# A nanobody against defensin-like protein 242

The target is defensin-like protein 242 from Arabidopsis thaliana.

Target sequence: HEEPKVAPTEELMFAPSNQPRYCRSRQVFDGSCTDRGTPRTTCFLDFLGARSASEMPKNCDCTPQPNNKRLCECSVICTDCCVKN

Starting nanobody: QVQLVESGGGLVQAGGSLRLSCAASGRTFSIDIMAWFRRAPGKEREFVAAIIVSSGSTYYTDSVKGRFTISRDHAKNTVSLQMNSLRPEDTAVYYCAAISFDEDTGEFYFSWGQGTRVTVSA

Backbone model:
Amino acid sequence: HEEPKVAPTEELMFAPSNQPRYCRSRQVFDGSCTDRGTPRTTCFLDFLGARSASEMPKNCDCTPQPNNKRLCECSVICTDCCVKN
Amino acid sequence: QVQLVESGGGLVQAGGSLRLSCAASGRTFSIDIMAWFRRAPGKEREFVAAIIVSSGSTYYTDSVKGRFTISRDHAKNTVSLQMNSLRPEDTAVYYCAAISFDEDTGEFYFSWGQGTRVTVSA
Repeated sequence: HEEPKVAPTEELMFAPSNQPRYCRSRQVFDGSCTDRGTPRTTCFLDFLGARSASEMPKNCDCTPQPNNKRLCECSVICTDCCVKN
Repeated sequence: QVQLVESGGGLVQAGGSLRLSCAASGRTFSIDIMAWFRRAPGKEREFVAAIIVSSGSTYYTDSVKGRFTISRDHAKNTVSLQMNSLRPEDTAVYYCAAISFDEDTGEFYFSWGQGTRVTVSA
């Protein structure tokens, strides 16, 4: 049923030094968390429209806010964050 | 797996129009969003337009609003981009994308076409 498989050590093939770093980014938009379908899809599209294509958002969350606003929080590629890097 | 084939690119004069098409095949039932991106020479790929499959709602980057229209043919799994009032800065390779949401991982997954070149001459 199971086979002893040697998992290839492919950390070098996936080169961490070439992987983009992701940071959480937050932005407030007008409207409800369900304006474009699910809360995740709504914020995904908000971030796509507000950012360049090089900042493909991941793992978006939406939190309703007062005054018909929504708080979107997504992981985006870091461009100017993180002084310690 | 989704396969995407773009067509309709070419050379056009500024002020002209062009219509791009993208045909999707394979596991198309899982596609949540169809989109167009573009990459101009020396620049990074940028978002152009998206259409949400379930609702038909559309979304555009600011620089193309009022000039470009994304549309979808439900029966043929085809998305199109009508580009009007073209400008030299619209010169780019245009890519079709199919975007699926995986509820298990919470991630959006992209399938990309090979691209179709659009050149807008002054």

The site centers on a target helix bearing R40, T41, F44, L45, L48 and G49, flanked by loops carrying R36 and M56. Numbering runs sequentially along each chain rather than following an antibody scheme. All structures and outcomes here are model predictions, and experiments might tell a different story.

Each step makes one change to the incumbent, the best nanobody so far.

## The loops around the helix

Problem: Binder I52, in CDR2, rests against target R36 and L45. What follows from I to F at position 52?

Solution: The prediction is essentially unchanged, so isoleucine stays. The ring keeps target L45 and exchanges R36 for T41, apparently an even trade.

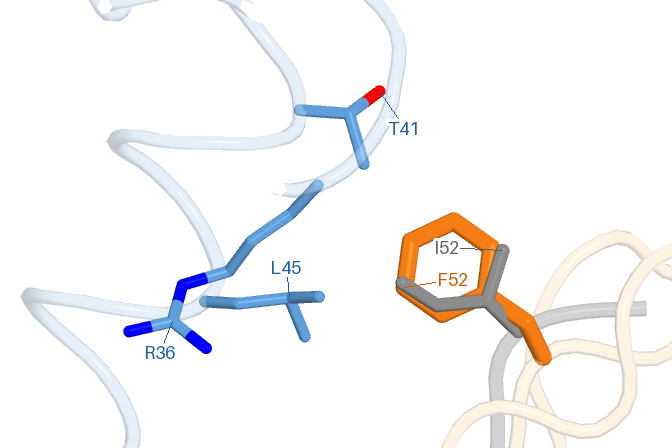
I to F at position 52, with the old side chain gray, the new orange, and target R36, T41 and L45 blue. These views use one predicted model apiece and draw its polar contacts as dashes; only those that persist from model to model count as bonds in the text.

Problem: In CDR3, binder F108 lies against target T41 and F44. How does F to L at position 108 fare?

Solution: It brings a predicted gain and joins the incumbent. Leucine touches target F44 and M56, and binder I99 now reaches M56 too. The smaller side chain may let these nonpolar groups settle together.

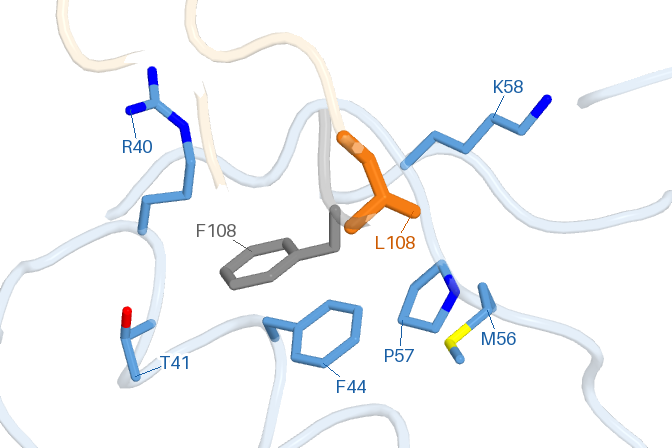
F to L at position 108, near target T41, F44 and M56.

Problem: Binder I52 now contacts target R36, T41 and L45. What about I to D at position 52?

Solution: This is a predicted loss. Aspartate only grazes target R36, G37 and T41, probably sacrificing nonpolar contact with L45 without earning a salt bridge.

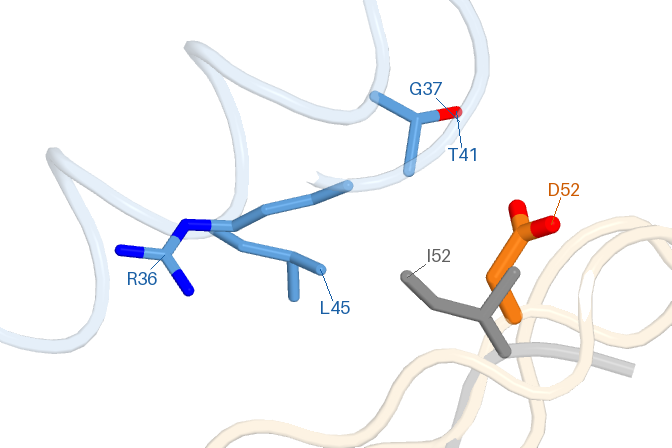
I to D at position 52, near target R36, G37, T41 and L45.

Problem: Binder F101, in CDR3, leans on target R40 and F44. What does F to Y at position 101 do?

Solution: A predicted loss results. The binder cannot be placed with confidence, so contacts cannot explain the added hydroxyl's cost.

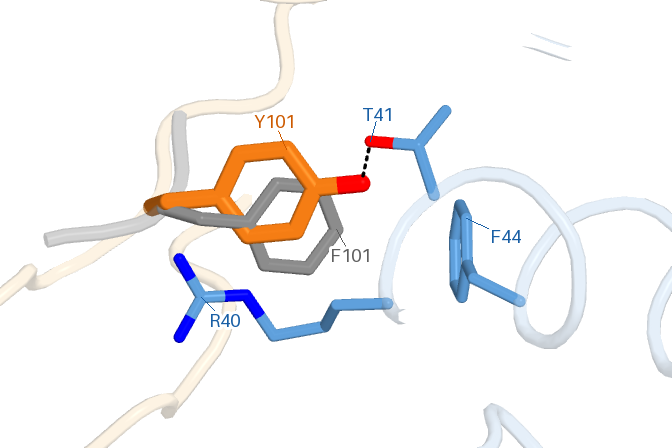
F to Y at position 101, near target R40, T41 and F44.

Problem: Binder Y59, in CDR2, covers target R36, L45 and G49. What happens with Y to G at position 59?

Solution: The design takes a predicted loss. The pose shifts, and glycine merely brushes target L45 and G49, suggesting that this surface needs a side chain over it.

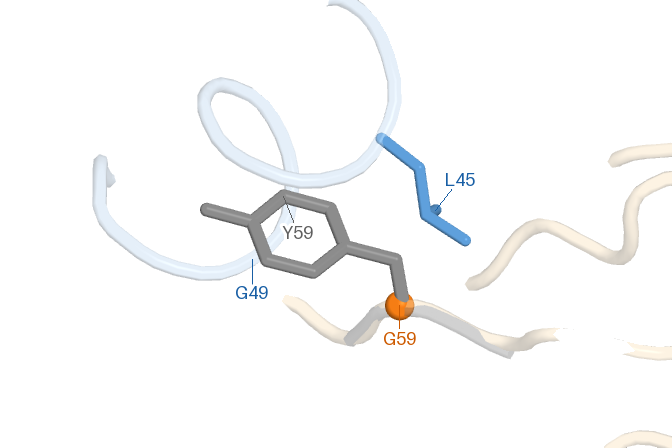
Y to G at position 59, near target L45 and G49, with the old binder overlaid on the new pose.

Problem: Binder T105, in CDR3, scarcely reaches target R40. How does T to D at position 105 compare?

Solution: The prediction holds level, and threonine stays. Aspartate finds no lasting target contact, so its charge probably goes unused.

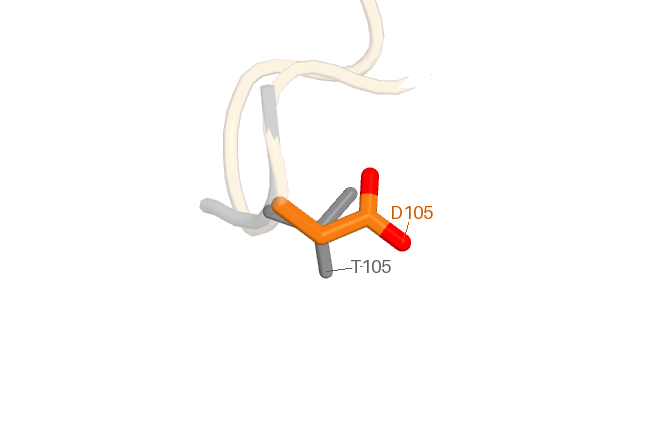
T to D at position 105, with no target residue near enough to draw.

Problem: Binder Y59 still spans target R36, L45 and G49. What follows from Y to E at position 59?

Solution: A large predicted gain makes this the incumbent. Glutamate forms a salt bridge with target R36 while still touching L45 and G49. The pose shifts, adding hydrogen bonds from binder S55 and the F47 backbone to the backbones of target R36 and A53, respectively. Together these seem to outweigh the nearby negative charge of target D46.

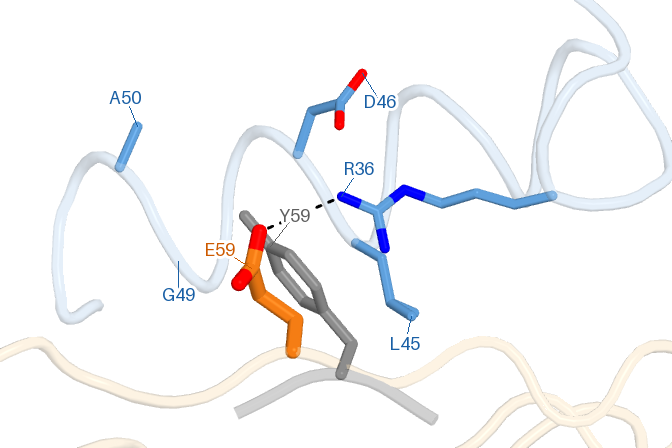
Y to E at position 59, near target R36, L45, D46 and G49.

## Around target M56 and R36

Problem: Binder I99, in CDR3, meets target F44 and M56. What does I to Y at position 99 do?

Solution: It is a predicted tie, so isoleucine remains. In a shifted pose, tyrosine keeps both contacts and hydrogen-bonds to the target P57 backbone. Binder S57 loses its hydrogen bond to target R36, perhaps cancelling the benefit.

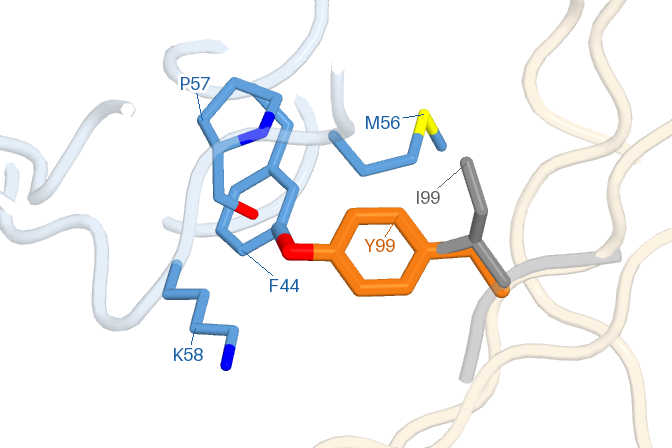
I to Y at position 99, near target F44, M56 and P57, with the old binder overlaid on the new pose.

Problem: Binder S57, in CDR2, touches and hydrogen-bonds to target R36. How does S to W at position 57 fare?

Solution: The predicted loss is large. No reliable pose emerges, so crowding by the bulky ring is only a guess.

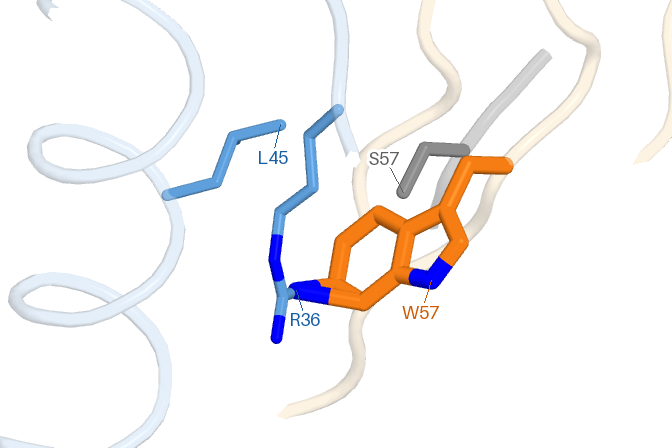
S to W at position 57, near target R36 and L45.

Problem: Binder F110, in CDR3, sits against target M56. What about F to M at position 110?

Solution: The prediction hardly moves, and phenylalanine stays. Methionine also reaches target M56, suggesting that a ring is optional.

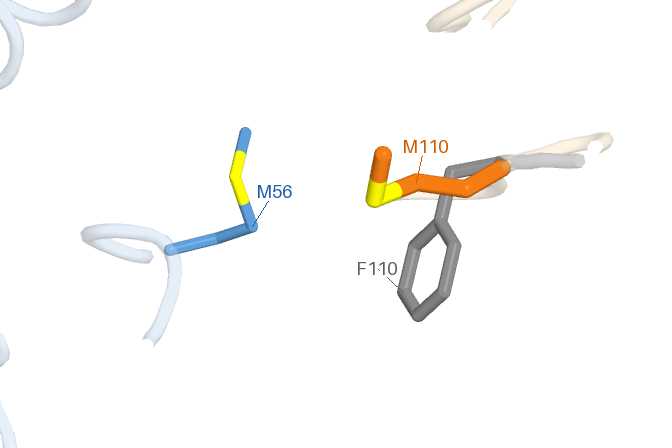
F to M at position 110, beside target M56.

Problem: Given that same contact with target M56, what happens with F to G at position 110?

Solution: A large predicted loss follows. Glycine has no stable target contact, probably leaving M56 less covered, and may also loosen the loop.

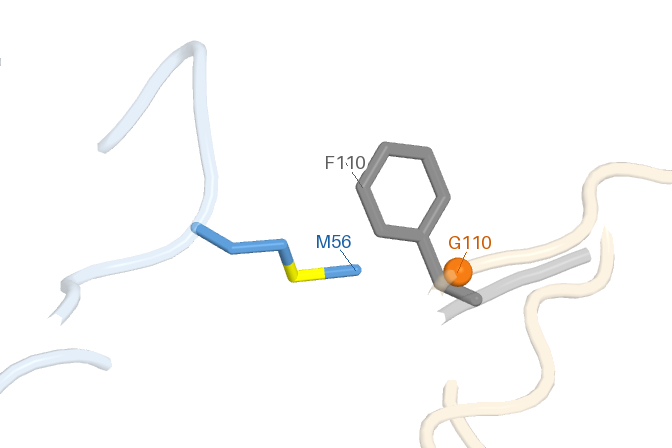
F to G at position 110, beside target M56.

Problem: Binder S57 offers target R36 a neutral hydrogen bond. How does S to D at position 57 compare?

Solution: It gives a predicted loss. Aspartate forms a salt bridge with target R36, but binder S55 loses its bond to that residue's backbone. With binder E59 already there, a second acid may disturb more than it adds.

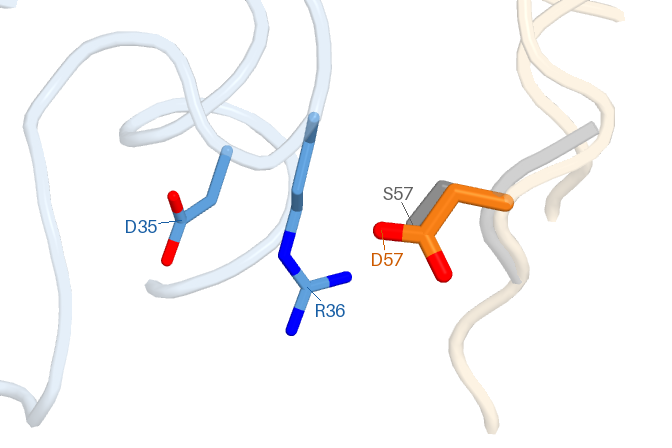
S to D at position 57, near target D35 and R36, with the old binder overlaid on the new pose.

## The helix face and its flanks

Problem: Binder L108 touches target F44 and M56. What does the reversal, L to F at position 108, do?

Solution: The two come out about even in prediction, and leucine stays. The pose shifts, with phenylalanine meeting target R40, F44 and N59 and making a backbone hydrogen bond with K58. Leucine's earlier advantage seems to depend on the surrounding interface.

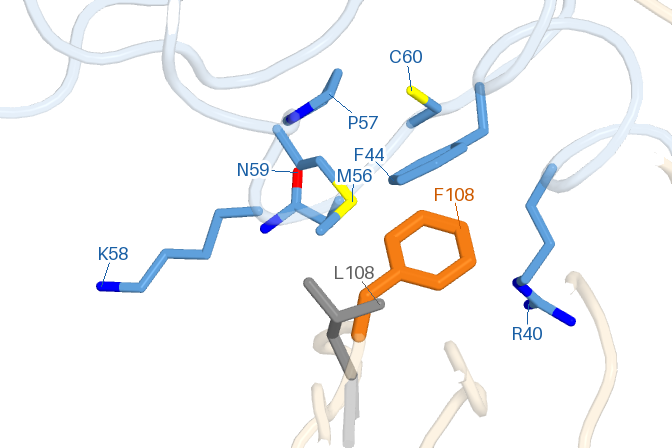
L to F at position 108, near target R40, F44, M56, K58 and N59.

Problem: Binder S57 remains bonded to target R36. What follows from S to I at position 57?

Solution: The design suffers a large predicted loss. Isoleucine lacks serine's hydrogen-bonding hydroxyl, but without a trustworthy pose that explanation is tentative.

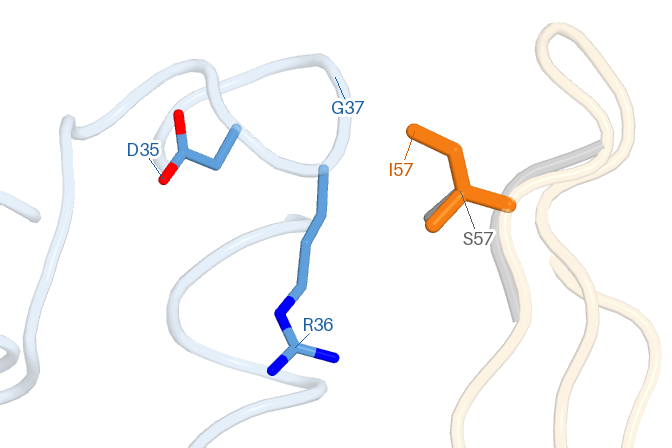
S to I at position 57, near target D35, R36 and G37, with the old binder overlaid on the new pose.

Problem: Binder F101 lies across target R40, T41 and F44. How does F to E at position 101 fare?

Solution: The result is a large predicted loss. In a shifted pose, glutamate hydrogen-bonds to target T38 and makes no salt bridge with R40. One polar contact is probably poor compensation for the ring's packing.

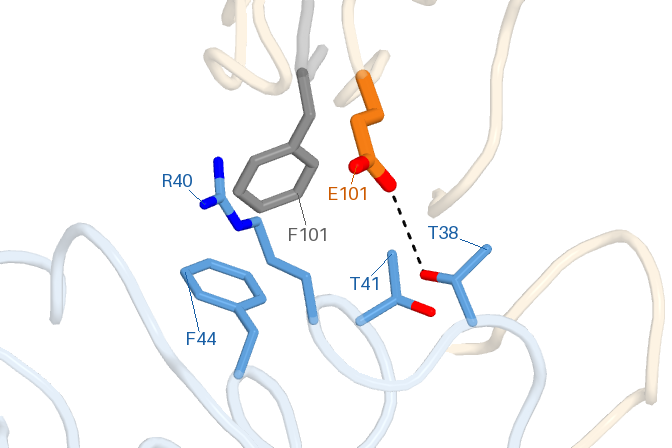
F to E at position 101, near target T38, R40, T41 and F44.

Problem: Binder I52 rests on target R36, T41 and L45. What happens with I to V at position 52?

Solution: Valine earns a predicted gain and enters the incumbent. It keeps target T41 and L45 but releases R36, while binder I33 picks up T41. Phenylalanine also released R36, without benefit, so valine's compact fit may be what matters.

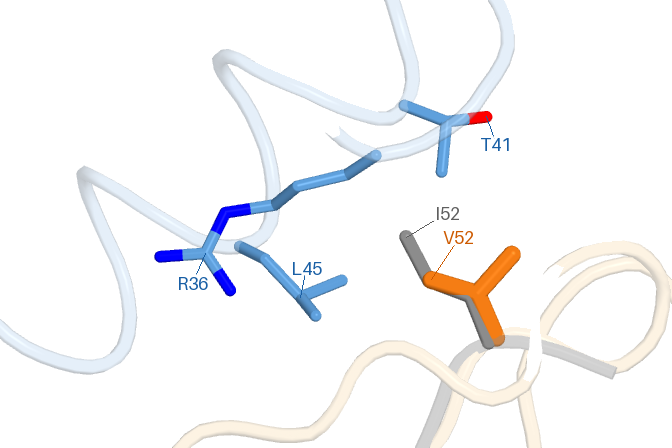
I to V at position 52, near target R36, T41 and L45.

Problem: With valine in place, binder S57 still bonds to target R36. What does S to D at position 57 do now?

Solution: Again there is a predicted loss. The salt bridge forms and binder S55 loses its bond to the target R36 backbone as before, supporting the idea of a disturbed network.

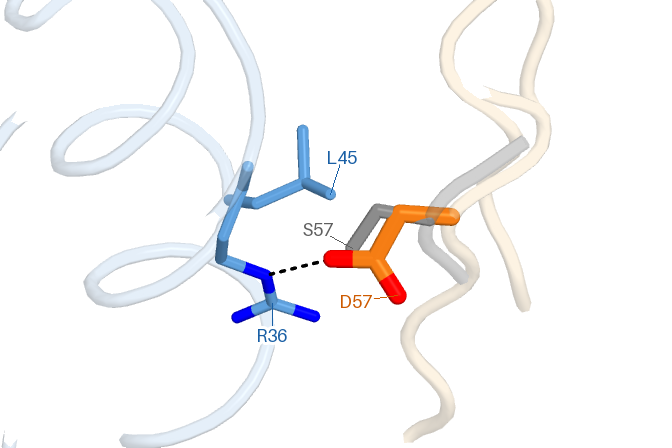
S to D at position 57, near target R36 and L45.

Problem: Binder F101 now contacts target R40 and F44. What about F to L at position 101?

Solution: Neither gain nor loss is predicted, so phenylalanine remains. Leucine meets target T41 and F44, apparently supplying enough nonpolar surface.

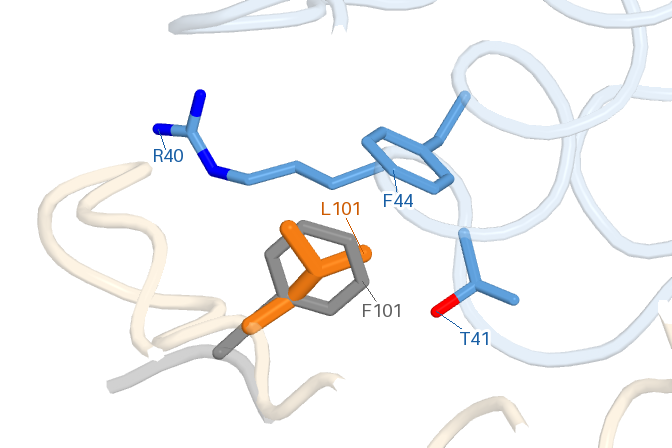
F to L at position 101, near target R40, T41 and F44, with the old binder overlaid on the new pose.

Problem: Binder F110 still adjoins target M56. How does F to V at position 110 compare?

Solution: It is a predicted draw, and the incumbent stands. Valine retains the contact with target M56, suggesting that even a small hydrophobic side chain suffices.

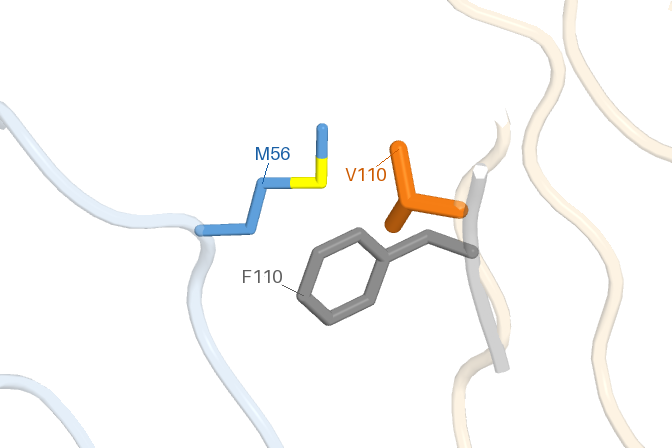
F to V at position 110, beside target M56.

## The whole interface

The best design carries F to L at position 108, Y to E at position 59 and I to V at position 52, a large predicted gain over the start, with a confidently modelled interface.

Final nanobody: QVQLVESGGGLVQAGGSLRLSCAASGRTFSIDIMAWFRRAPGKEREFVAAIVVSSGSTEYTDSVKGRFTISRDHAKNTVSLQMNSLRPEDTAVYYCAAISFDEDTGELYFSWGQGTRVTVSA

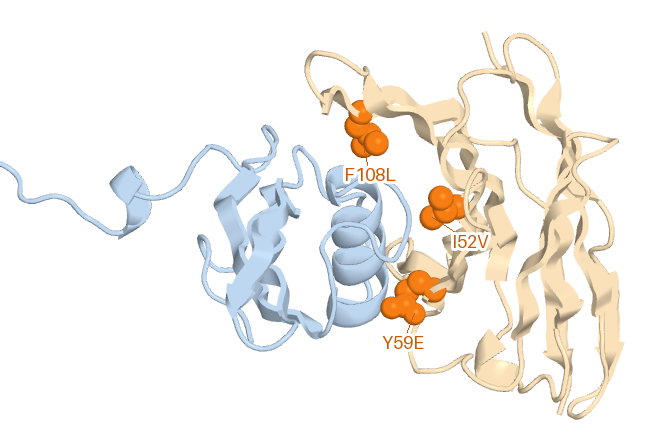
The final complex, with the target pale blue, the binder pale orange and the changed side chains as orange spheres.

The predictions favor a polar network around target R36: glutamate at binder position 59 for the salt bridge, supported by hydrogen bonds from S55, S57 and the T58 backbone. At position 57, small, neutral serine beats every replacement tried.

Elsewhere they favor hydrophobic side chains. Compact valine at binder position 52 suits target T41 and L45, while phenylalanine or leucine at 101 and 108 covers target F44. Position 99 accepts isoleucine or tyrosine, and 110 accepts phenylalanine, methionine or valine against target M56. Binder framework residues F37, F47 and W112 add packing, though none is varied here.

The predictions argue against glycine at 59 or 110, aspartate at 52, glutamate or tyrosine at 101, and bulky or acidic residues at 57, even when a new salt bridge forms.